# Mutations in a minibinder against a predicted bacterial acetyltransferase

The target is a predicted acetyltransferase from bacteria, or possibly one domain of it.

Target sequence: MVTLKQYHSNSGITDNIEIIMEITYNFQVTPTVEQIIELYQNSGLPRPITDKARIQKIYDHSILIVTAWHDDRLVGISRSITDWAWSCYLADLAIHTDYQKFGIGKKLVQLTKEKVGEETMVLLLSVPTAMDYYPKIGFTKEDRAFTILREK

Starting binder, 90 residues: NLLEKFQKAIPQIKSLEDVELVHRALKIKLKERKNMKLETLKIYKEIIEKFLKAVKEFKKHHPDKKRLEKIEKELEEEKKKVEEEIKKKQ

A model of the two together, with the target as the first chain:
Amino acid sequence: MVTLKQYHSNSGITDNIEIIMEITYNFQVTPTVEQIIELYQNSGLPRPITDKARIQKIYDHSILIVTAWHDDRLVGISRSITDWAWSCYLADLAIHTDYQKFGIGKKLVQLTKEKVGEETMVLLLSVPTAMDYYPKIGFTKEDRAFTILREK
Amino acid sequence: NLLEKFQKAIPQIKSLEDVELVHRALKIKLKERKNMKLETLKIYKEIIEKFLKAVKEFKKHHPDKKRLEKIEKELEEEKKKVEEEIKKKQ
């Protein structure tokens, strides 16, 4: 069993900044499409943000959304598809540029894994610029992935 | 409390990147300075002063003094803005 305690390698200052900033997390709030698009624009995560209907459809079918807030501002989101019993695909991890490296991404992953439980694998595909990030927060590189690419 | 949280972060500064992260967090919090109560403003003034002292100490041993000097200058300016808000509320 890989517990979230194993994800707490020596990163001290980022944990303290998250606390200092009083970042809050919520499982029950679904942000508006406008809030989601604004976050994606300011996070560097490439999603089809000009197609509001597609963004809405994506969120309509994503069962596990964890949001991060600074006061009333959406500053982070993890979006996952899961059966709660075996598999969790963590499809999006988006953190506002101004709030990056504060430990928010690590916390969102931690909360996602805690929510789906010990019996459920959390799987993601990293953007090229984050390949060194995910091992630092507890992921093991997986070489068994195969894809059929989106055509649009 | 807020002062205690910042005080815990200061000893953990080990790099210029750490200084920049703490400074960025402080700048975000200070955007709301006009909405802060007098007691809170006084706490932030103390935080800025303690952080300035830590940055000056860190600068003594760091090769990139220009980036650290820029942060010092910005912190002095932010301290002045907090002092102005304190005067308005006294």

The site comprises a helical stretch of the target around Ile13 to Met21, the nearby strand residue His70, and a helix and loop spanning Thr97 to Phe102. The binder meets it with helices 1 and 2. All structures, and all verdicts on whether binding strengthens, weakens or holds, are computed rather than measured. Each mutant is compared with the parent sequence, the best design at that point. Mutated positions always belong to the binder.

## Leu21 to Met, Ala25 to Met and Lys29 to Leu

Predicted affinity increases with these helix 2 mutations. Leu21 lay against the target's Lys101 and Phe102, whereas methionine reaches its Tyr7, Thr14, Ile17 and Phe102. At position 25, methionine retains alanine's contacts with target Met21 and Phe102 and adds Ile17 and Ile20. Leu29 only grazes target Ile20, Met21 and His70, giving up lysine's salt bridge to Glu22.

Fuller coverage of nonpolar surface probably outweighs the losses, which include binder Glu17's salt bridge to target Lys101, although no single mutation can be credited. This mutant becomes the parent sequence.

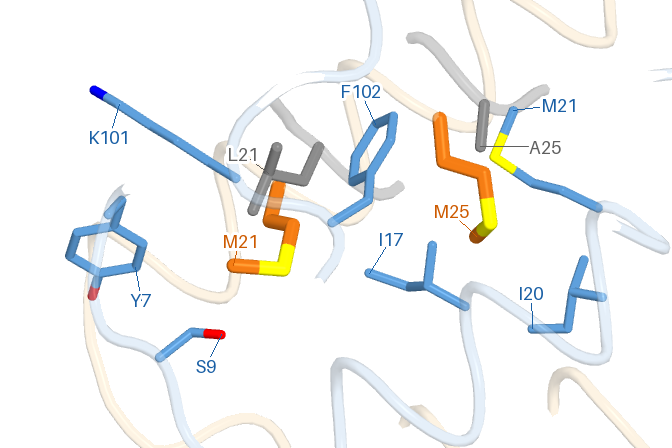
Leu21 to Met and Ala25 to Met near target Ile17, Ile20, Met21 and Phe102, with old side chains gray, new ones orange and target residues blue. Here and below, any dashes link polar atoms that lie close in one sampled model; only those that persist from model to model count as bonds in the text.

## Lys8 to Glu, Glu17 to Ala and Leu29 to Phe

This mutant is far inferior by the score, and it cannot be placed reliably on the target. In the parent sequence, Lys8 brushes target Asn16, Glu17 makes no lasting contact, and Leu29 borders the nonpolar patch. Phenylalanine may be too bulky there, but its effect is not isolated.

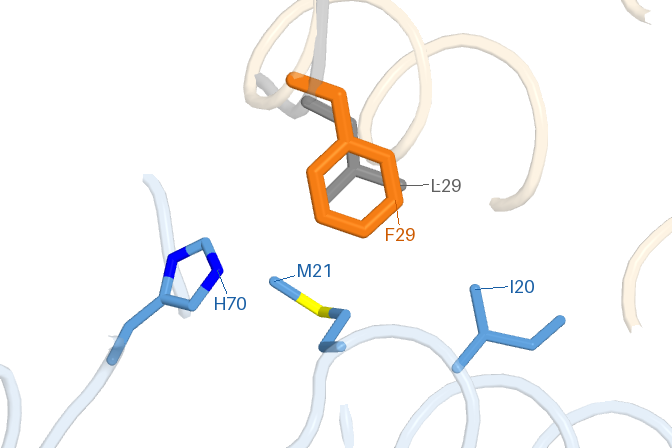
Leu29 to Phe beside target Ile20, Met21 and His70.

## Leu2 to Ile, Gln12 to Ala and Val22 to Trp

Predicted affinity decreases sharply. Ile2 sits more firmly against target Ile20, and Trp22 extends valine's contact with target Ile13 to Asn16 and Ile20. However, Ala12 loses glutamine's hydrogen bonds to target Asn10 and Asn16, and binder Met25 leaves target Phe102. Lost polar contacts or crowding by tryptophan could be responsible.

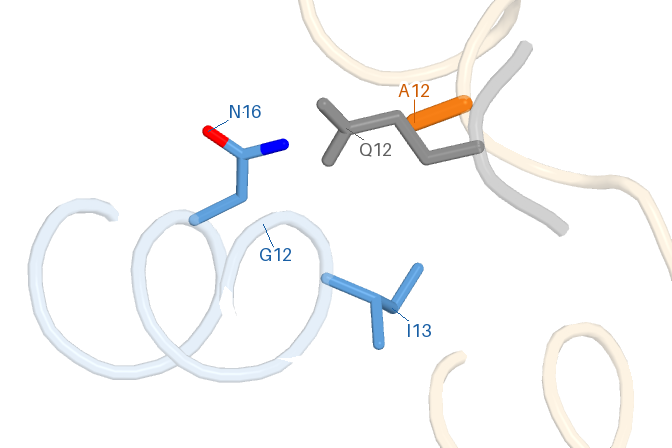
Gln12 to Ala near target Gly12, Ile13 and Asn16.

## Lys8 to Gln, Met25 to Lys and Ile28 to Thr

The combination is computed to be highly unfavorable, leaving the binding geometry uncertain. Met25 and Ile28 of the parent sequence together cover target Ile17, Ile20, Met21, Asp98, Tyr99 and Phe102. A charge and a smaller polar group plausibly suit this mostly hydrophobic surface poorly, though Gln8 may also contribute.

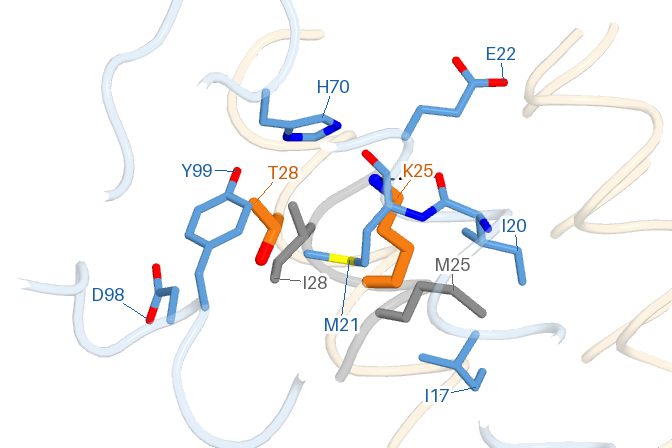
Met25 to Lys and Ile28 to Thr near target Ile17, Ile20, Met21 and Tyr99.

## Leu29 to Thr

Predicted affinity is much lower after this single mutation. Threonine loses leucine's light contacts with target Ile20, Met21 and His70, and the binder shifts, bringing its Leu2 onto His70 and its Ala9 from target Asn16 to Ile17. Threonine is shorter and less suited to a helix than leucine or the original lysine, which may explain why a peripheral position matters so much.

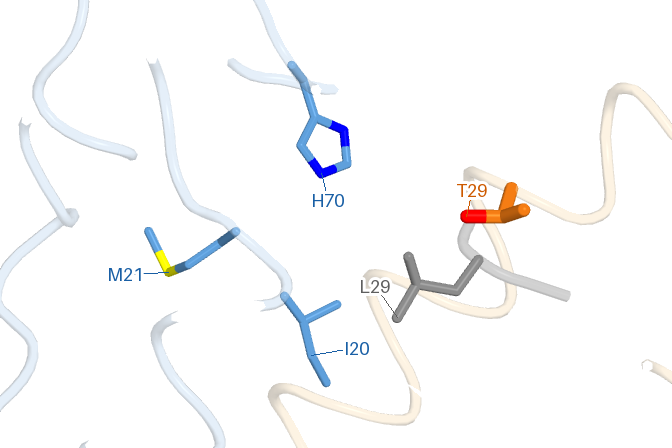
Leu29 to Thr beside target Ile20, Met21 and His70.

## Lys5 to Tyr and Met25 to Asp

The pair is markedly inferior by the score, with no dependable model of the complex. Tyrosine replaces a lysine that lies along target Ile19 and Ile20 and pairs with Glu22. Aspartate would put a charge against the hydrophobic patch, as lysine did at position 25, and the cost of burying it is a likely contributor.

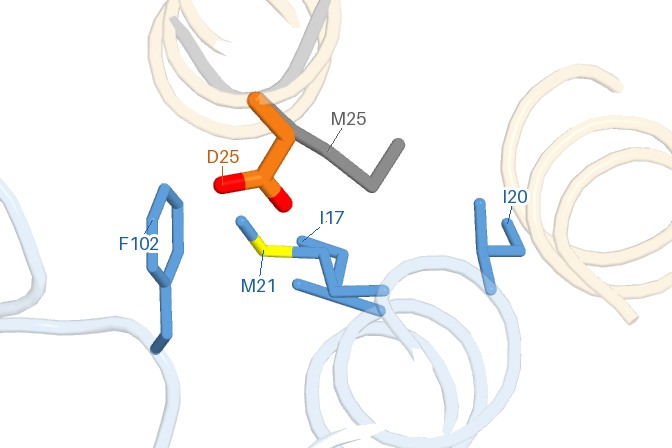
Met25 to Asp, overlaid on the parent sequence's pose, with target Ile17, Ile20, Met21 and Phe102.

## Asp18 to Glu and Arg24 to Phe

A large decrease in predicted affinity follows. Glu18 makes closer contact with target Ile13, and Phe24 rests against target Asp98, Lys101 and Phe102. The ring cannot reproduce arginine's hydrogen bonds to the backbone of Asp98 and Gln100, which may anchor this side of the interface. The binder's Met21 and Ile28 also lose contacts.

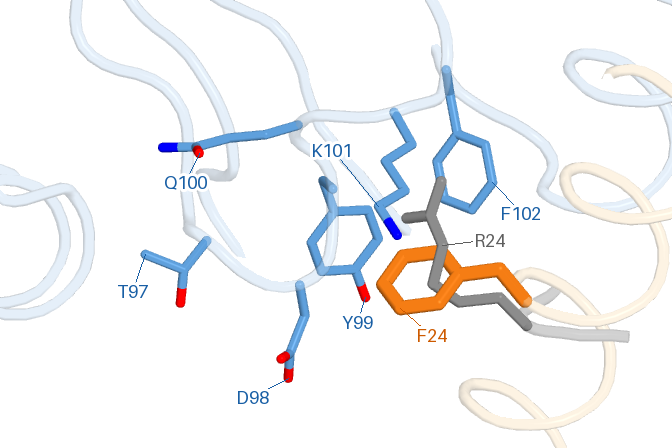
Arg24 to Phe against target Thr97 through Phe102.

## Lys50 to Glu and Glu69 to Asp

Predicted affinity is essentially unchanged. These positions lie in helices 3 and 4, and neither engages the target before or after mutation. The parent sequence is retained.

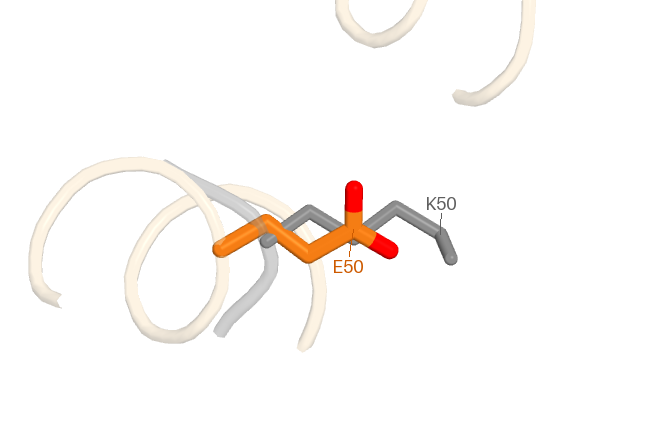
Lys50 to Glu, with no target residue close enough to be drawn.

## His23 to Leu

This mutation is computed to be favorable. Neither side chain holds a contact with the target, although binder Asp18 gains one with target Ile13 and binder Met21 loses one with Thr14. The contacts offer no clear explanation, but leucine may stabilize helix 2. Leu23 joins the parent sequence.

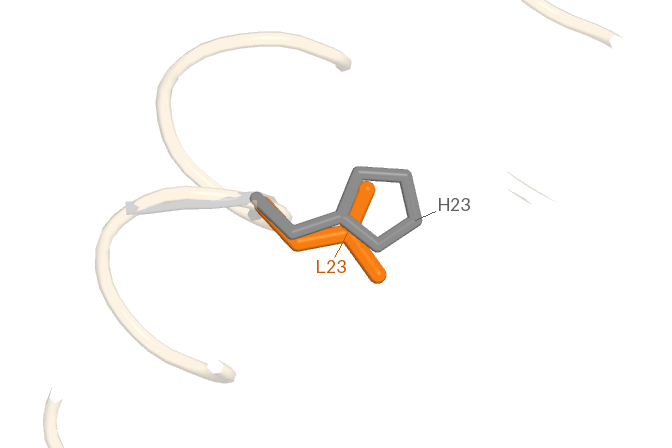
His23 to Leu, with no target residue within drawing range.

## Lys5 to Trp, Lys14 to Tyr and Ile28 to Ser

Predicted affinity is far lower, and the binder's placement becomes unreliable. Lys14 is a loop residue with no stable target contact. Trp5 removes the charge that paired with target Glu22, while Ser28 removes the hydrophobic bulk that covered target Met21, Tyr99 and Phe102. Either loss could matter.

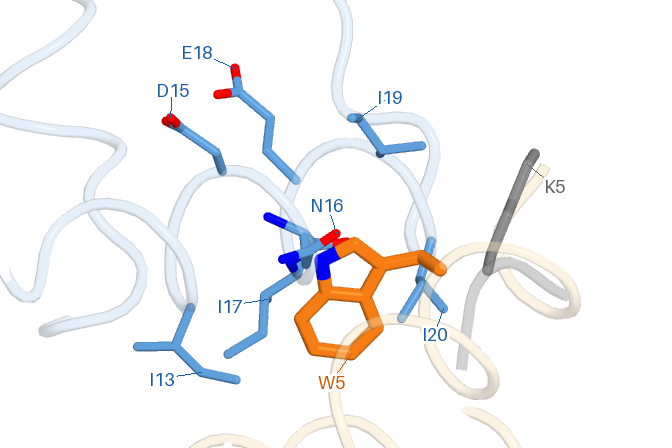
Lys5 to Trp, overlaid on the parent sequence's pose, near target Asn16, Ile19 and Ile20.

## Gln12 to Arg and Met25 to Leu

The mutant is inferior by the score. Arg12 trades contact with target Ile13 for hydrogen bonds to the Gly12 backbone and Asn16. Leu25 keeps target Ile17, Ile20 and Met21 but misses Phe102. Methionine's longer, flexible chain may span this patch better, though the two mutations cannot be separated.

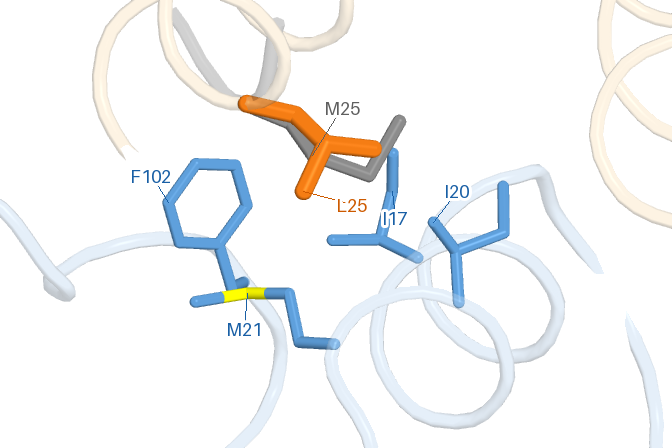
Met25 to Leu among target Ile17, Ile20, Met21 and Phe102.

## Lys5 to Val and Arg24 to Tyr

These mutations are computed to be strongly unfavorable, and no trustworthy arrangement emerges. Valine cannot form lysine's salt bridge to target Glu22, and tyrosine is unlikely to replace arginine's hydrogen bonds to the backbone of target Asp98 and Gln100. Both aromatic substitutions at position 24 thus accompany large losses, though neither is tested alone.

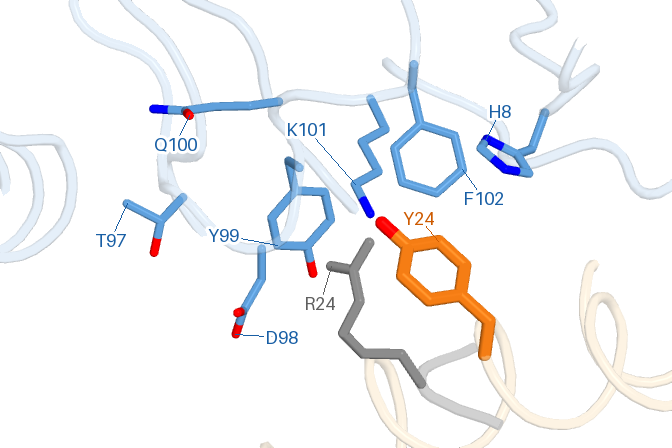
Arg24 to Tyr against target Thr97 through Phe102.

## Pro11 to Ala and Arg67 to Gly

Predicted affinity is higher. Neither position, in helices 1 and 4 respectively, binds the target directly. Removing proline may regularize helix 1, where Lys8 now meets target Asn16 and Gln12 hydrogen-bonds to it, although Gly67 could also play a part. The gain comes despite loss of the salt bridge between binder Lys5 and target Glu22, suggesting that this pairing is dispensable. Both mutations enter the parent sequence.

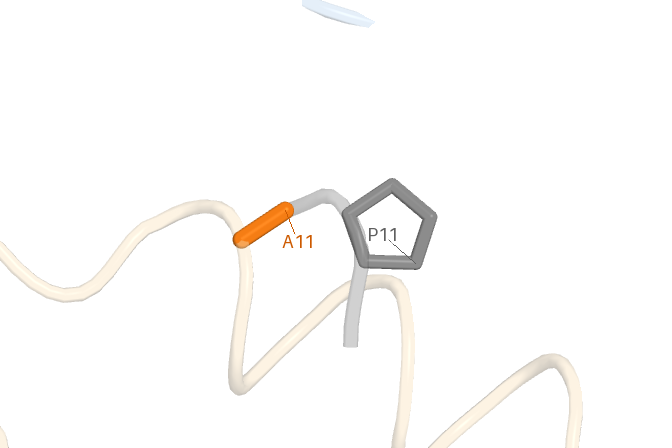
Pro11 to Ala, with no target residue near enough to be shown.

## Phe6 to Ile

Predicted affinity decreases. Both side chains contact target Ile20, and binder Met21 regains target Thr14, so the contacts do not account for the decline. The larger ring may fill the space beside Ile20 better.

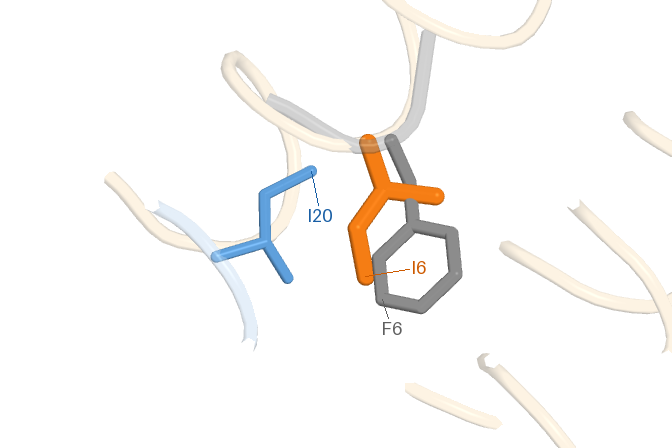
Phe6 to Ile beside target Ile20.

## Glu17 to Lys

The charge reversal is computed to be unfavorable. Glutamate lies just within reach of target Lys101, whereas lysine makes no persistent contact. Repulsion between like charges is a reasonable inference, and renewed contact between binder Met25 and target Phe102 does not compensate.

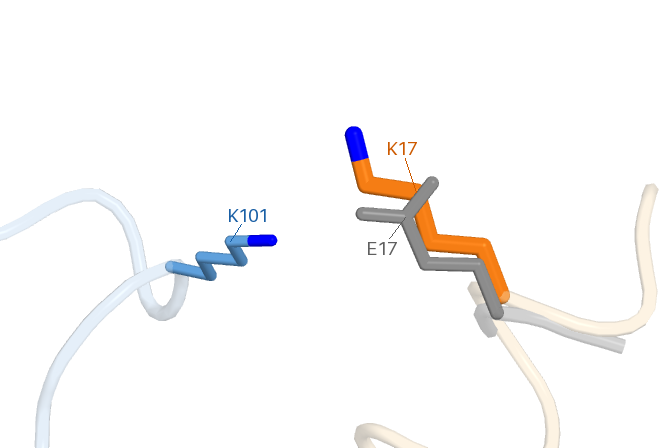
Glu17 to Lys near target Lys101.

## The final design and the target's preferences

The best design carries Pro11 to Ala, Leu21 to Met, His23 to Leu, Ala25 to Met, Lys29 to Leu and Arg67 to Gly. It is far superior to the starting binder by the score, and its interface is predicted with confidence.

Final sequence: NLLEKFQKAIAQIKSLEDVEMVLRMLKILLKERKNMKLETLKIYKEIIEKFLKAVKEFKKHHPDKKGLEKIEKELEEEKKKVEEEIKKKQ

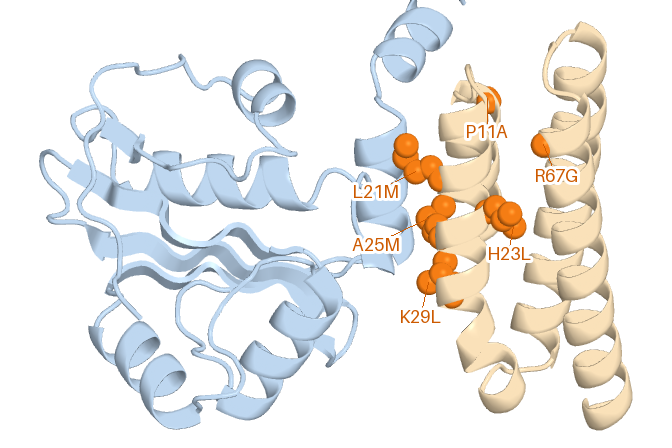
The final complex, with the target pale blue, the binder pale orange and side chains that differ from the start as orange spheres.

The predictions favor a hydrophobic face on helix 2, with the binder's Met21, Met25 and Ile28 covering the target's Ile17, Ile20, Met21, Tyr99 and Phe102, and with Leu29 at its edge. Binder Arg24 supplies hydrogen bonds to the backbone of target Asp98 and Gln100, while Val22 meets target Ile13. On helix 1, Lys5 and an aromatic Phe6 cover target Ile20, and Gln12 offers a polar partner for Asn16. Leu23, and Ala11 together with Gly67, appear to help indirectly.

Single mutations argue against threonine at binder position 29, isoleucine at 6 and lysine at 17. Less directly, the combined mutations argue against a charge at 25, small polar residues at 28 and aromatic rings at 24.